# Side-chain swaps in a minibinder for a Chitinophagaceae helix-turn-helix protein

Target, a helix-turn-helix domain-containing protein from Chitinophagaceae (possibly one domain of it): MVAADNIVVDFKEAFYGFMHAAVDDARLGPLHISLYAAILHFYSAQEEQGPLSVFGKHLMQYAKISSNNTYHRVIQELHRYGYIHYLPSYNPVLGSLVYLLKIQHT

Starting design, an 81-residue minibinder: NNGGGDREEDLEELELLLDALEQAEREIAELEEEARRLFRDGSEAAVRAGRLYLEAAEYRKKAHRRIRRKAREVRRRLRRQ

Computed backbone of the complex, before any changes:
Amino acid sequence: MVAADNIVVDFKEAFYGFMHAAVDDARLGPLHISLYAAILHFYSAQEEQGPLSVFGKHLMQYAKISSNNTYHRVIQELHRYGYIHYLPSYNPVLGSLVYLLKIQHT
Amino acid sequence: NNGGGDREEDLEELELLLDALEQAEREIAELEEEARRLFRDGSEAAVRAGRLYLEAAEYRKKAHRRIRRKAREVRRRLRRQ
């Protein structure tokens, strides 16, 4: 069961909310924006309801991030800063799980 | 079309699917345990987080069922020669 008031289900709302918050968040840079956009892309393409299931190599490809170290830093920062909830996975057939979170006022 | 190469591909696919099932079972157990730990904390934030872990576990159970069905299909093909 998912807590509906904490998870975004409207991708337009997610995009505008993220961009609005990112303008004022000095911790975010271009790579965070490109990675968030890649996550939205795969969310829109996923037919199954639920969290995004995605492999890191595919996110890196779409976000134009070539370094694994950079990718892991950026996705962990998105998680730590409250933009996503990231559940990494080593499953050879299934990807990691990503939830888009509603962005809180500060 | 069934040839010697097709059988080897099916055996490799079956091994991959079985590995994925085993890993998914471990992941489901870990997600549910994390949810239980968060529910024992009982704060509003912990309960909200625990629900995310349960939802993720349910998603993984659905995927596990899909993979298991595929593995049975592959196993059936292998039995037909």

The binder lays two helices across a surface of strands and loops. Helix 1 follows the target's Leu87 and the loop from Ser89 to Val93. Helix 2 meets the target's strand residues His85, Leu97 and Tyr99, the loop residues Val93 to Gly95, and another loop carrying Glu48, Gly50 and Pro51.

All structures are computed, and every statement about binding is a prediction from a modelled interface, not a measurement. Each trial is compared with the working design, the best one so far.

## Trial 1: E27I + R48L + Y59F

The modelled interaction gets much weaker, and no reliable pose emerges. In the starting design, the binder's Glu27 hydrogen-bonds to target Ser89, its Arg48 only grazes target Ala3, and its Tyr59 rests on target Glu48, Gly50 and Pro51. Isoleucine cannot make that side-chain hydrogen bond, but the three swaps cannot be separated here.

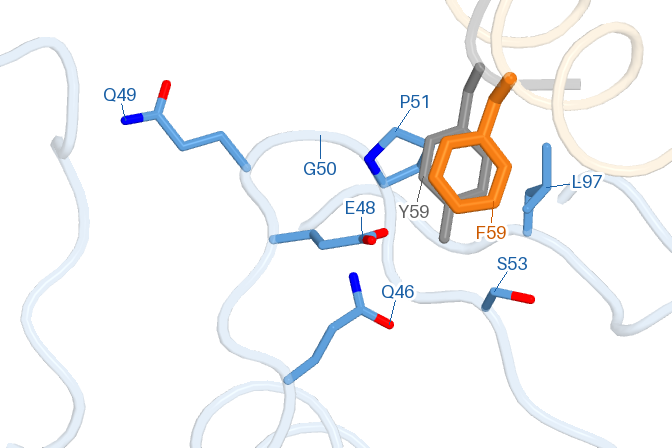
Y59F near target Glu48, Gly50 and Pro51, with the old side chain gray, the new one orange and target residues blue. These views use one predicted model apiece and draw its polar contacts as dashes; some don't hold up in repeat predictions, and the text doesn't count them.

## Trial 2: L31V

This swap weakens the modelled interaction and leaves the binder's placement uncertain. Leu31, on binder helix 1, packs against the target's strand residue Leu87. Valine is also hydrophobic but is a carbon shorter, so it may not reach that partner.

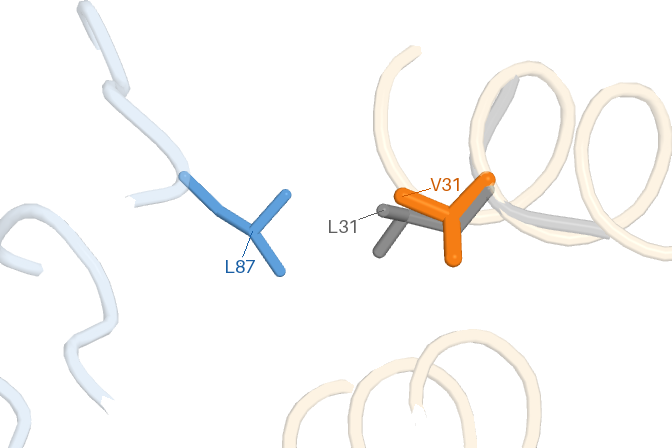
L31V beside target Leu87, with the variant laid onto the earlier design's pose.

## Trial 3: Y59F

The modelled interaction gets much stronger, and this variant becomes the working design. On binder helix 2, Phe59 keeps the tyrosine's contacts with target Glu48, Gly50 and Pro51 and adds target Ser53 and Leu97. Without a hydroxyl to accommodate, the ring probably settles more fully between loop and strands. The loss in trial 1 therefore points to E27I, R48L or their combination with this swap.

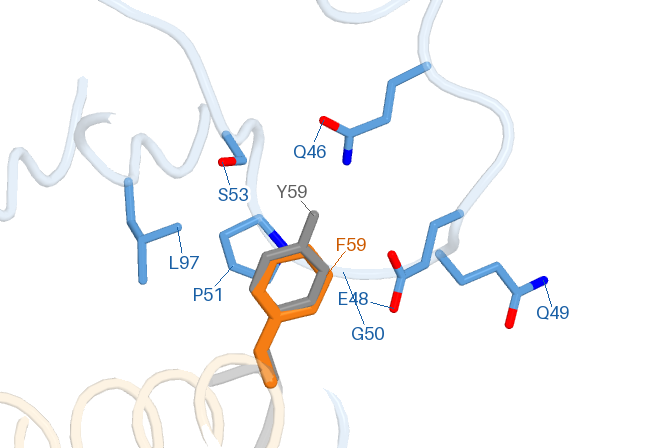
Y59F among target Glu48, Gly50, Pro51, Ser53 and Leu97.

## Trial 4: E27D + L52Q + L54H

The modelled interaction weakens sharply, with no dependable pose. The binder's Leu52 sits against target Ile7, His85 and Tyr99, a largely nonpolar patch that likely suits glutamine poorly. Aspartate at binder position 27 keeps the charge but has less reach toward target Ser89, while binder Leu54 has no steady contact to lose. The share of each swap is unknown.

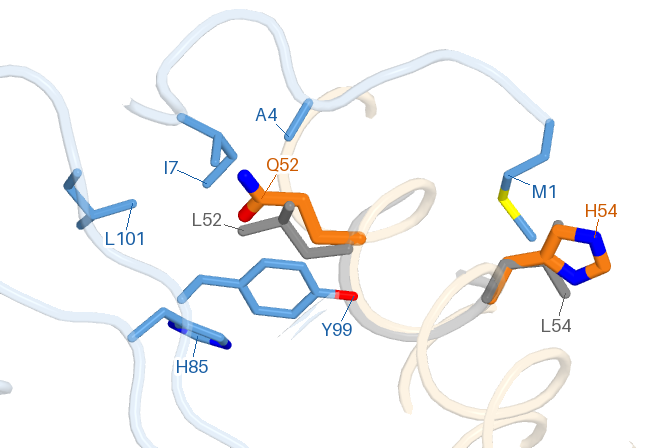
L52Q and L54H, laid onto the earlier design's pose, with target Ile7, His85 and Tyr99 among the residues drawn.

## Trial 5: F59A

A much weaker modelled interaction follows, and the binder has no trustworthy placement. Alanine removes the whole ring that spans from the target's Glu48 loop to its Ser53 and Leu97. As the only swap, it marks binder Phe59 as a likely anchor.

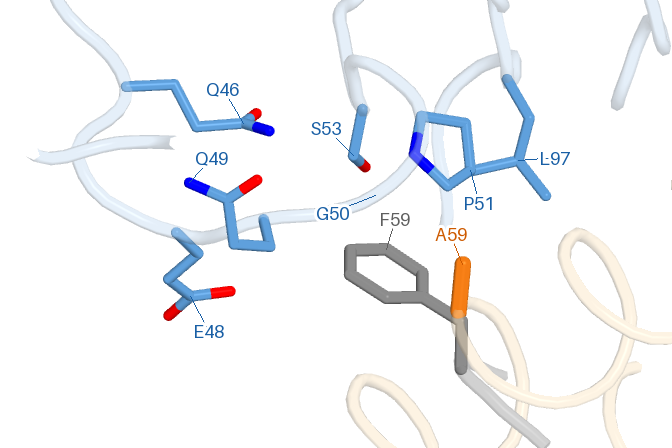
F59A near target Glu48, Gly50, Pro51, Ser53 and Leu97.

## Trial 6: L52I + F59V + R60M

The modelled interaction is far weaker, and no credible pose is found. Valine offers much less surface than the binder's Phe59, and isoleucine changes the branching at its position 52. Binder Arg60 packs on target Leu94 and Leu97 while hydrogen-bonding to target Ser89 and the Gly95 backbone. Methionine might imitate that packing but cannot replace the guanidinium group's bonds. Any of these changes could contribute.

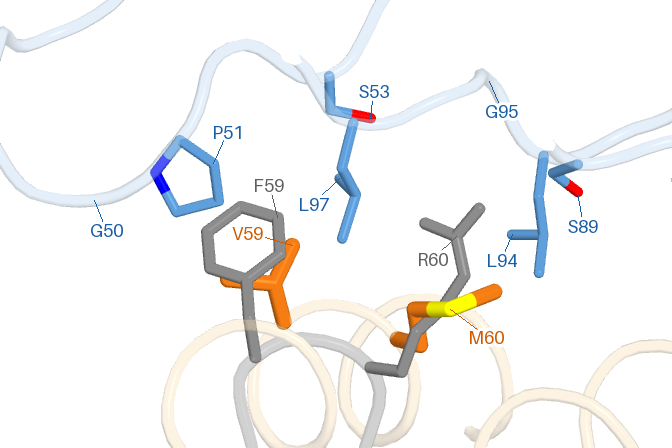
F59V and R60M with target Pro51, Ser53, Ser89, Leu94, Gly95 and Leu97.

## Trial 7: V47I + L52I + F59Y

Together these swaps make the modelled interaction weaker. Binder Ile52 keeps the leucine's packing partners but loses the backbone hydrogen bond to target Tyr99. Binder Tyr59 hydrogen-bonds to target Glu48 but no longer packs on it or on Gly50, and the salt bridge from binder Arg66 to that glutamate disappears. Binder position 47 has no steady contact either way. The return to tyrosine is a plausible cause, given trial 3, though L52I may add to it.

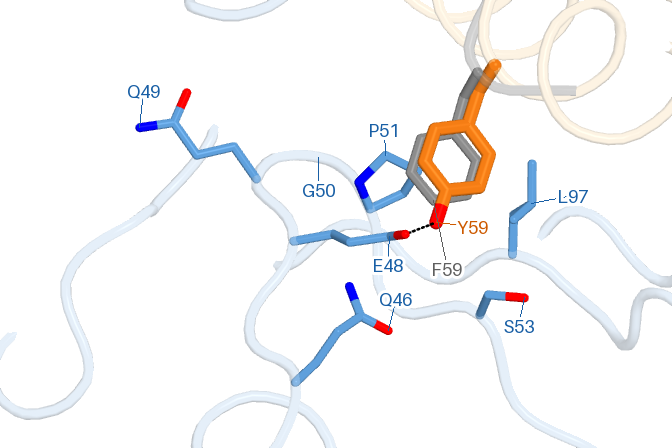
F59Y beside target Glu48, Gly50, Pro51, Ser53 and Leu97.

## Trial 8: A24L + L31M + I67W

The modelled interaction gets much weaker, and the pose becomes unreliable. In the working design, binder Ala24 just brushes target Asn91 and Leu94, and binder Ile67 packs on target Val93 and Leu94. Leucine and tryptophan add bulk beside the same loop and may crowd it. Methionine also replaces the binder leucine that meets target Leu87, so crowding is only one explanation.

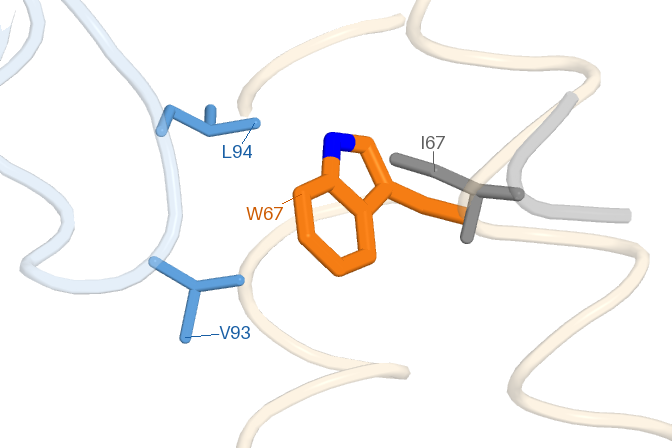
I67W next to target Val93 and Leu94.

## Trial 9: A63V

This single swap greatly weakens the modelled interaction. On binder helix 2, Ala63 packs on target Leu94, whereas the larger valine hardly reaches it. Binder Gln23 and Ala24 now pack on Leu94, and binder Arg60 bonds to its backbone. Meanwhile, binder Leu16 loses target Pro92 and Val93, and binder Ala20 loses its backbone hydrogen bond to target Asn91. The branched side chain appears to shift how the loop sits against both helices, and the new contacts evidently do not compensate.

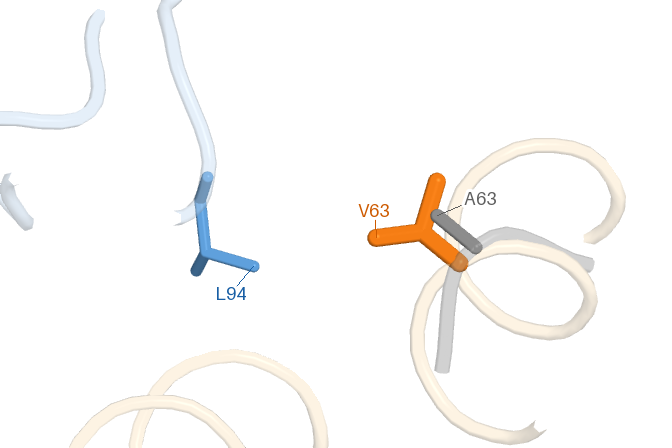
A63V beside target Leu94.

## Trial 10: A45E + A49R + Y53I

The modelled interaction gets stronger, and all three swaps enter the working design. Binder Arg49 hydrogen-bonds to target His85, where alanine had no steady contact, and binder Arg48 now packs on target Asn6. Binder Ile53 only skims His85, giving up the tyrosine's packing on that residue and on target Leu87. Binder Glu45 makes no lasting contact. The longer side chain at position 49 may offset the lost ring, but no swap is tested alone.

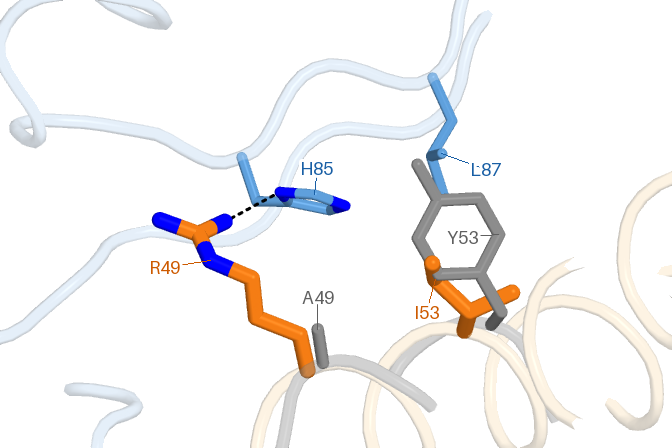
Y53I and A49R near target His85 and Leu87.

## Trial 11: R36E + R49M + I67V

These swaps strengthen the modelled interaction and are carried into the working design. Binder Met49 packs on target His85 in place of the arginine's hydrogen bond. Binder Val67 lies only lightly against target Val93 and Leu94, and binder position 36 has no steady contact before or after. Binder Arg48 lets go of target Asn6, and binder Arg60 loses its bond to target Ser89. Since contacts are mostly lost, they do not readily explain the gain.

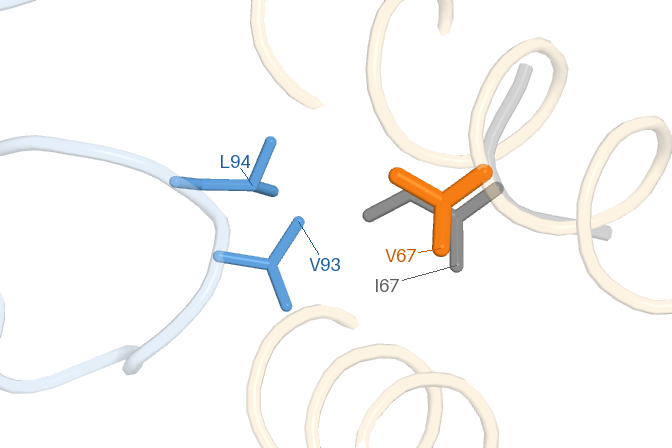
I67V next to target Val93 and Leu94.

## Trial 12: L17I + R48K + F59L

The modelled interaction becomes far weaker, without a convincing pose. Binder Leu17 packs on target Val93, and isoleucine changes its shape. R48K keeps the charge at a binder position with no steady contact. Leucine at binder position 59 stays hydrophobic but lacks the flat ring that lies against target Gly50 and Pro51. That is the likeliest cause in light of F59A, although it is not isolated.

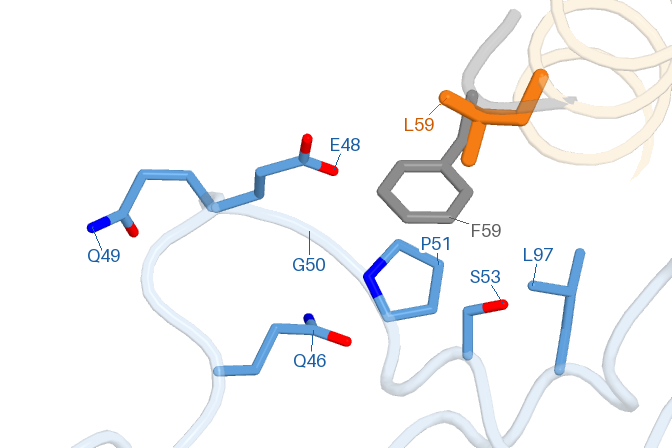
F59L among target Glu48, Gly50, Pro51, Ser53 and Leu97.

## Trial 13: E27M + E45Q + R48V

The result is a weaker modelled interaction. Binder Met27 trades the hydrogen bond to target Ser89 for packing on Ser89 and Leu94. At the same time, binder Arg60 and Ala63 lose their packing on Leu94, and binder Leu16 loses target Val93. Binder Gln45 has no steady contact, and binder Val48 merely grazes target Asp5 and Asn6. Methionine may disturb the loop's fit, though the other swaps cannot be excluded.

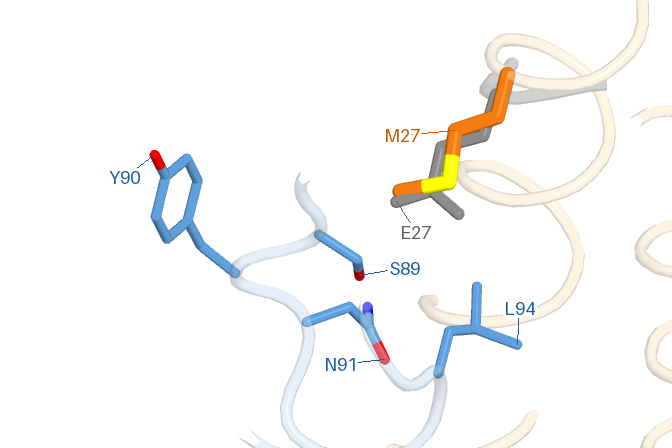
E27M beside target Ser89, Tyr90, Asn91 and Leu94.

## Trial 14: L52T

The modelled interaction gets weaker. Binder Thr52 still touches target Ile7 and Tyr99 but loses target His85 and the backbone hydrogen bond to Tyr99. One helical turn away, binder Glu55 also loses the packing and hydrogen bond it makes with Tyr99 in the working design. The shorter, more polar side chain probably fills this patch less well and loosens the neighbouring contacts.

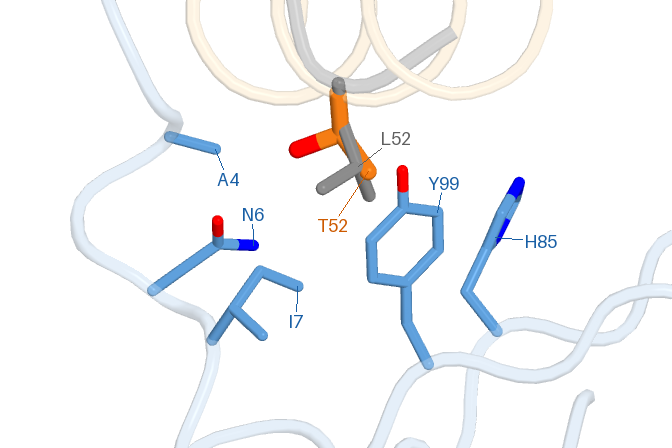
L52T near target Ile7, His85 and Tyr99.

## Trial 15: E27I + R51E + R66Q

The modelled interaction weakens greatly, and the binder cannot be placed with confidence. Isoleucine removes the binder side chain that bonds to target Ser89, and neutral Gln66 cannot keep the binder's salt bridge to target Glu48. R51E reverses a binder charge that has no steady partner. Losing polar links on both helices could explain the result, but their separate costs are unknown.

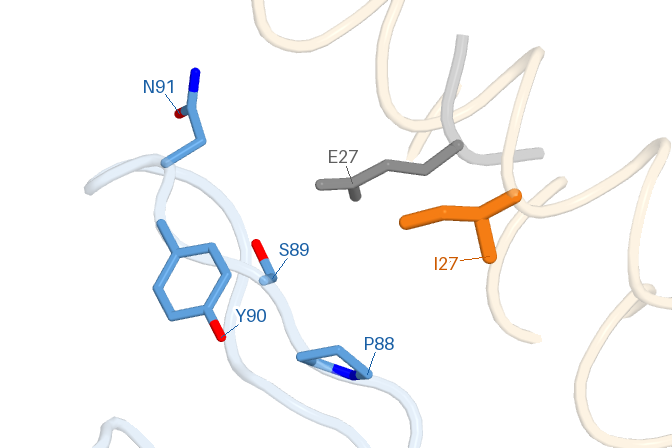
E27I beside target Pro88, Ser89, Tyr90 and Asn91.

## Trial 16: R48A + I53N + A63F

This combination gives a weaker modelled interaction. Binder Asn53 hydrogen-bonds to target His85, binder Phe63 packs on target Val93 as well as Leu94, and binder Arg60 regains its bond to target Ser89. Binder Ala48 makes only glancing contact with target Asn6. These added contacts do not account for the decline. As with A63V, extra bulk at binder position 63 may fit the loop poorly, but here two other swaps accompany it.

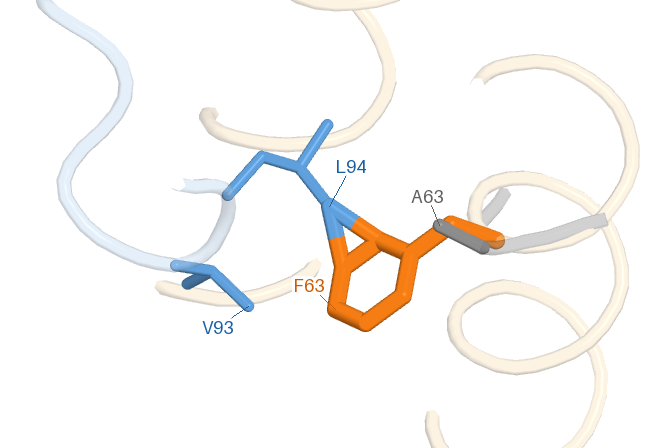
A63F next to target Val93 and Leu94.

## Trial 17: R51K + L52Q + F59I

A far weaker modelled interaction results, with no reliable pose. R51K is a conservative swap at a binder position without steady contact. Binder Gln52 puts an amide where leucine meets target Ile7, His85 and Tyr99, and binder Ile59 lacks the ring that covers target Pro51 and Leu97. Both positions are sensitive to single swaps, so either or both may be responsible.

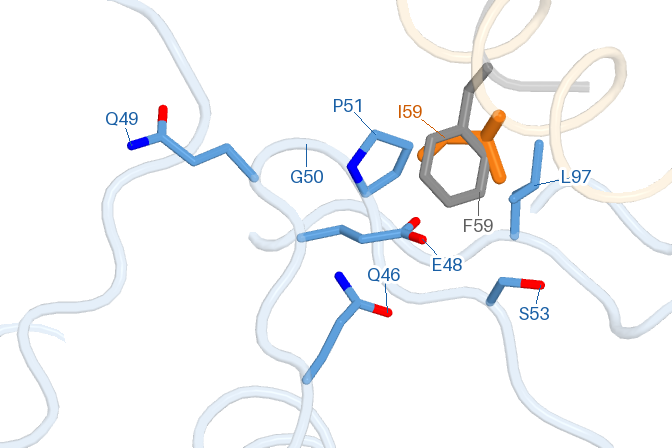
F59I among target Glu48, Gly50, Pro51, Ser53 and Leu97.

## The final design

The best design is the one from trial 11, which differs from the start by R36E + A45E + A49M + Y53I + Y59F + I67V. Its modelled interaction is much stronger than the starting design's, and its interface is predicted with confidence.

Final sequence: NNGGGDREEDLEELELLLDALEQAEREIAELEEEAERLFRDGSEEAVRMGRLILEAAEFRKKAHRRVRRKAREVRRRLRRQ

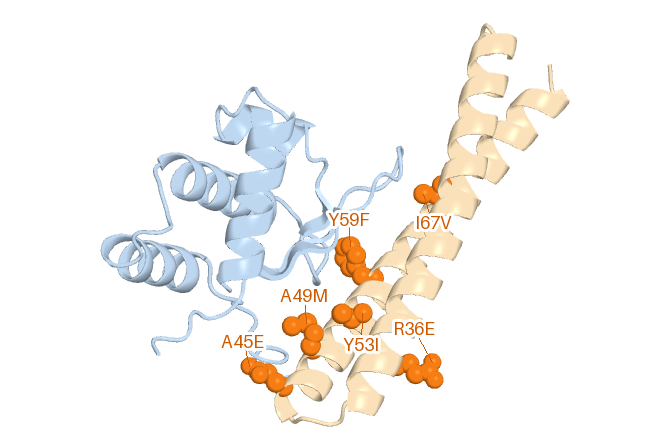
The whole final complex, with the target pale blue, the binder pale orange and the side chains that differ from the start as orange spheres.

## What the target wants from a binder

The predictions most clearly favor phenylalanine at binder position 59, bridging the target's Glu48 loop and its Ser53 and Leu97. Tyrosine and alanine each do worse in direct comparison, and every variant with valine, leucine or isoleucine there is predicted to bind far more weakly, though each carries other swaps.

Single swaps also favor leucine at binder position 52, against target Ile7, His85 and Tyr99, leucine at 31, against target Leu87, and alanine at 63, beside target Leu94. The models argue against shortening either leucine or enlarging the alanine.

Combined swaps give less certain support to the binder's polar links: Glu27 to target Ser89, Arg60 to the target's Gly95 backbone, and Arg66 to target Glu48. Binder Met49 on target His85, with smaller side chains at binder positions 53 and 67, likewise has support only as part of a group. The final model also places binder Leu16, Leu17, Ala20 and Gln23 along the target's Asn91 to Val93, and binder Glu55 and Ala56 on target Tyr99. Overall, the predictions favor preserving this close fit and avoiding extra bulk around the target's Val93 and Leu94, even when it adds contacts.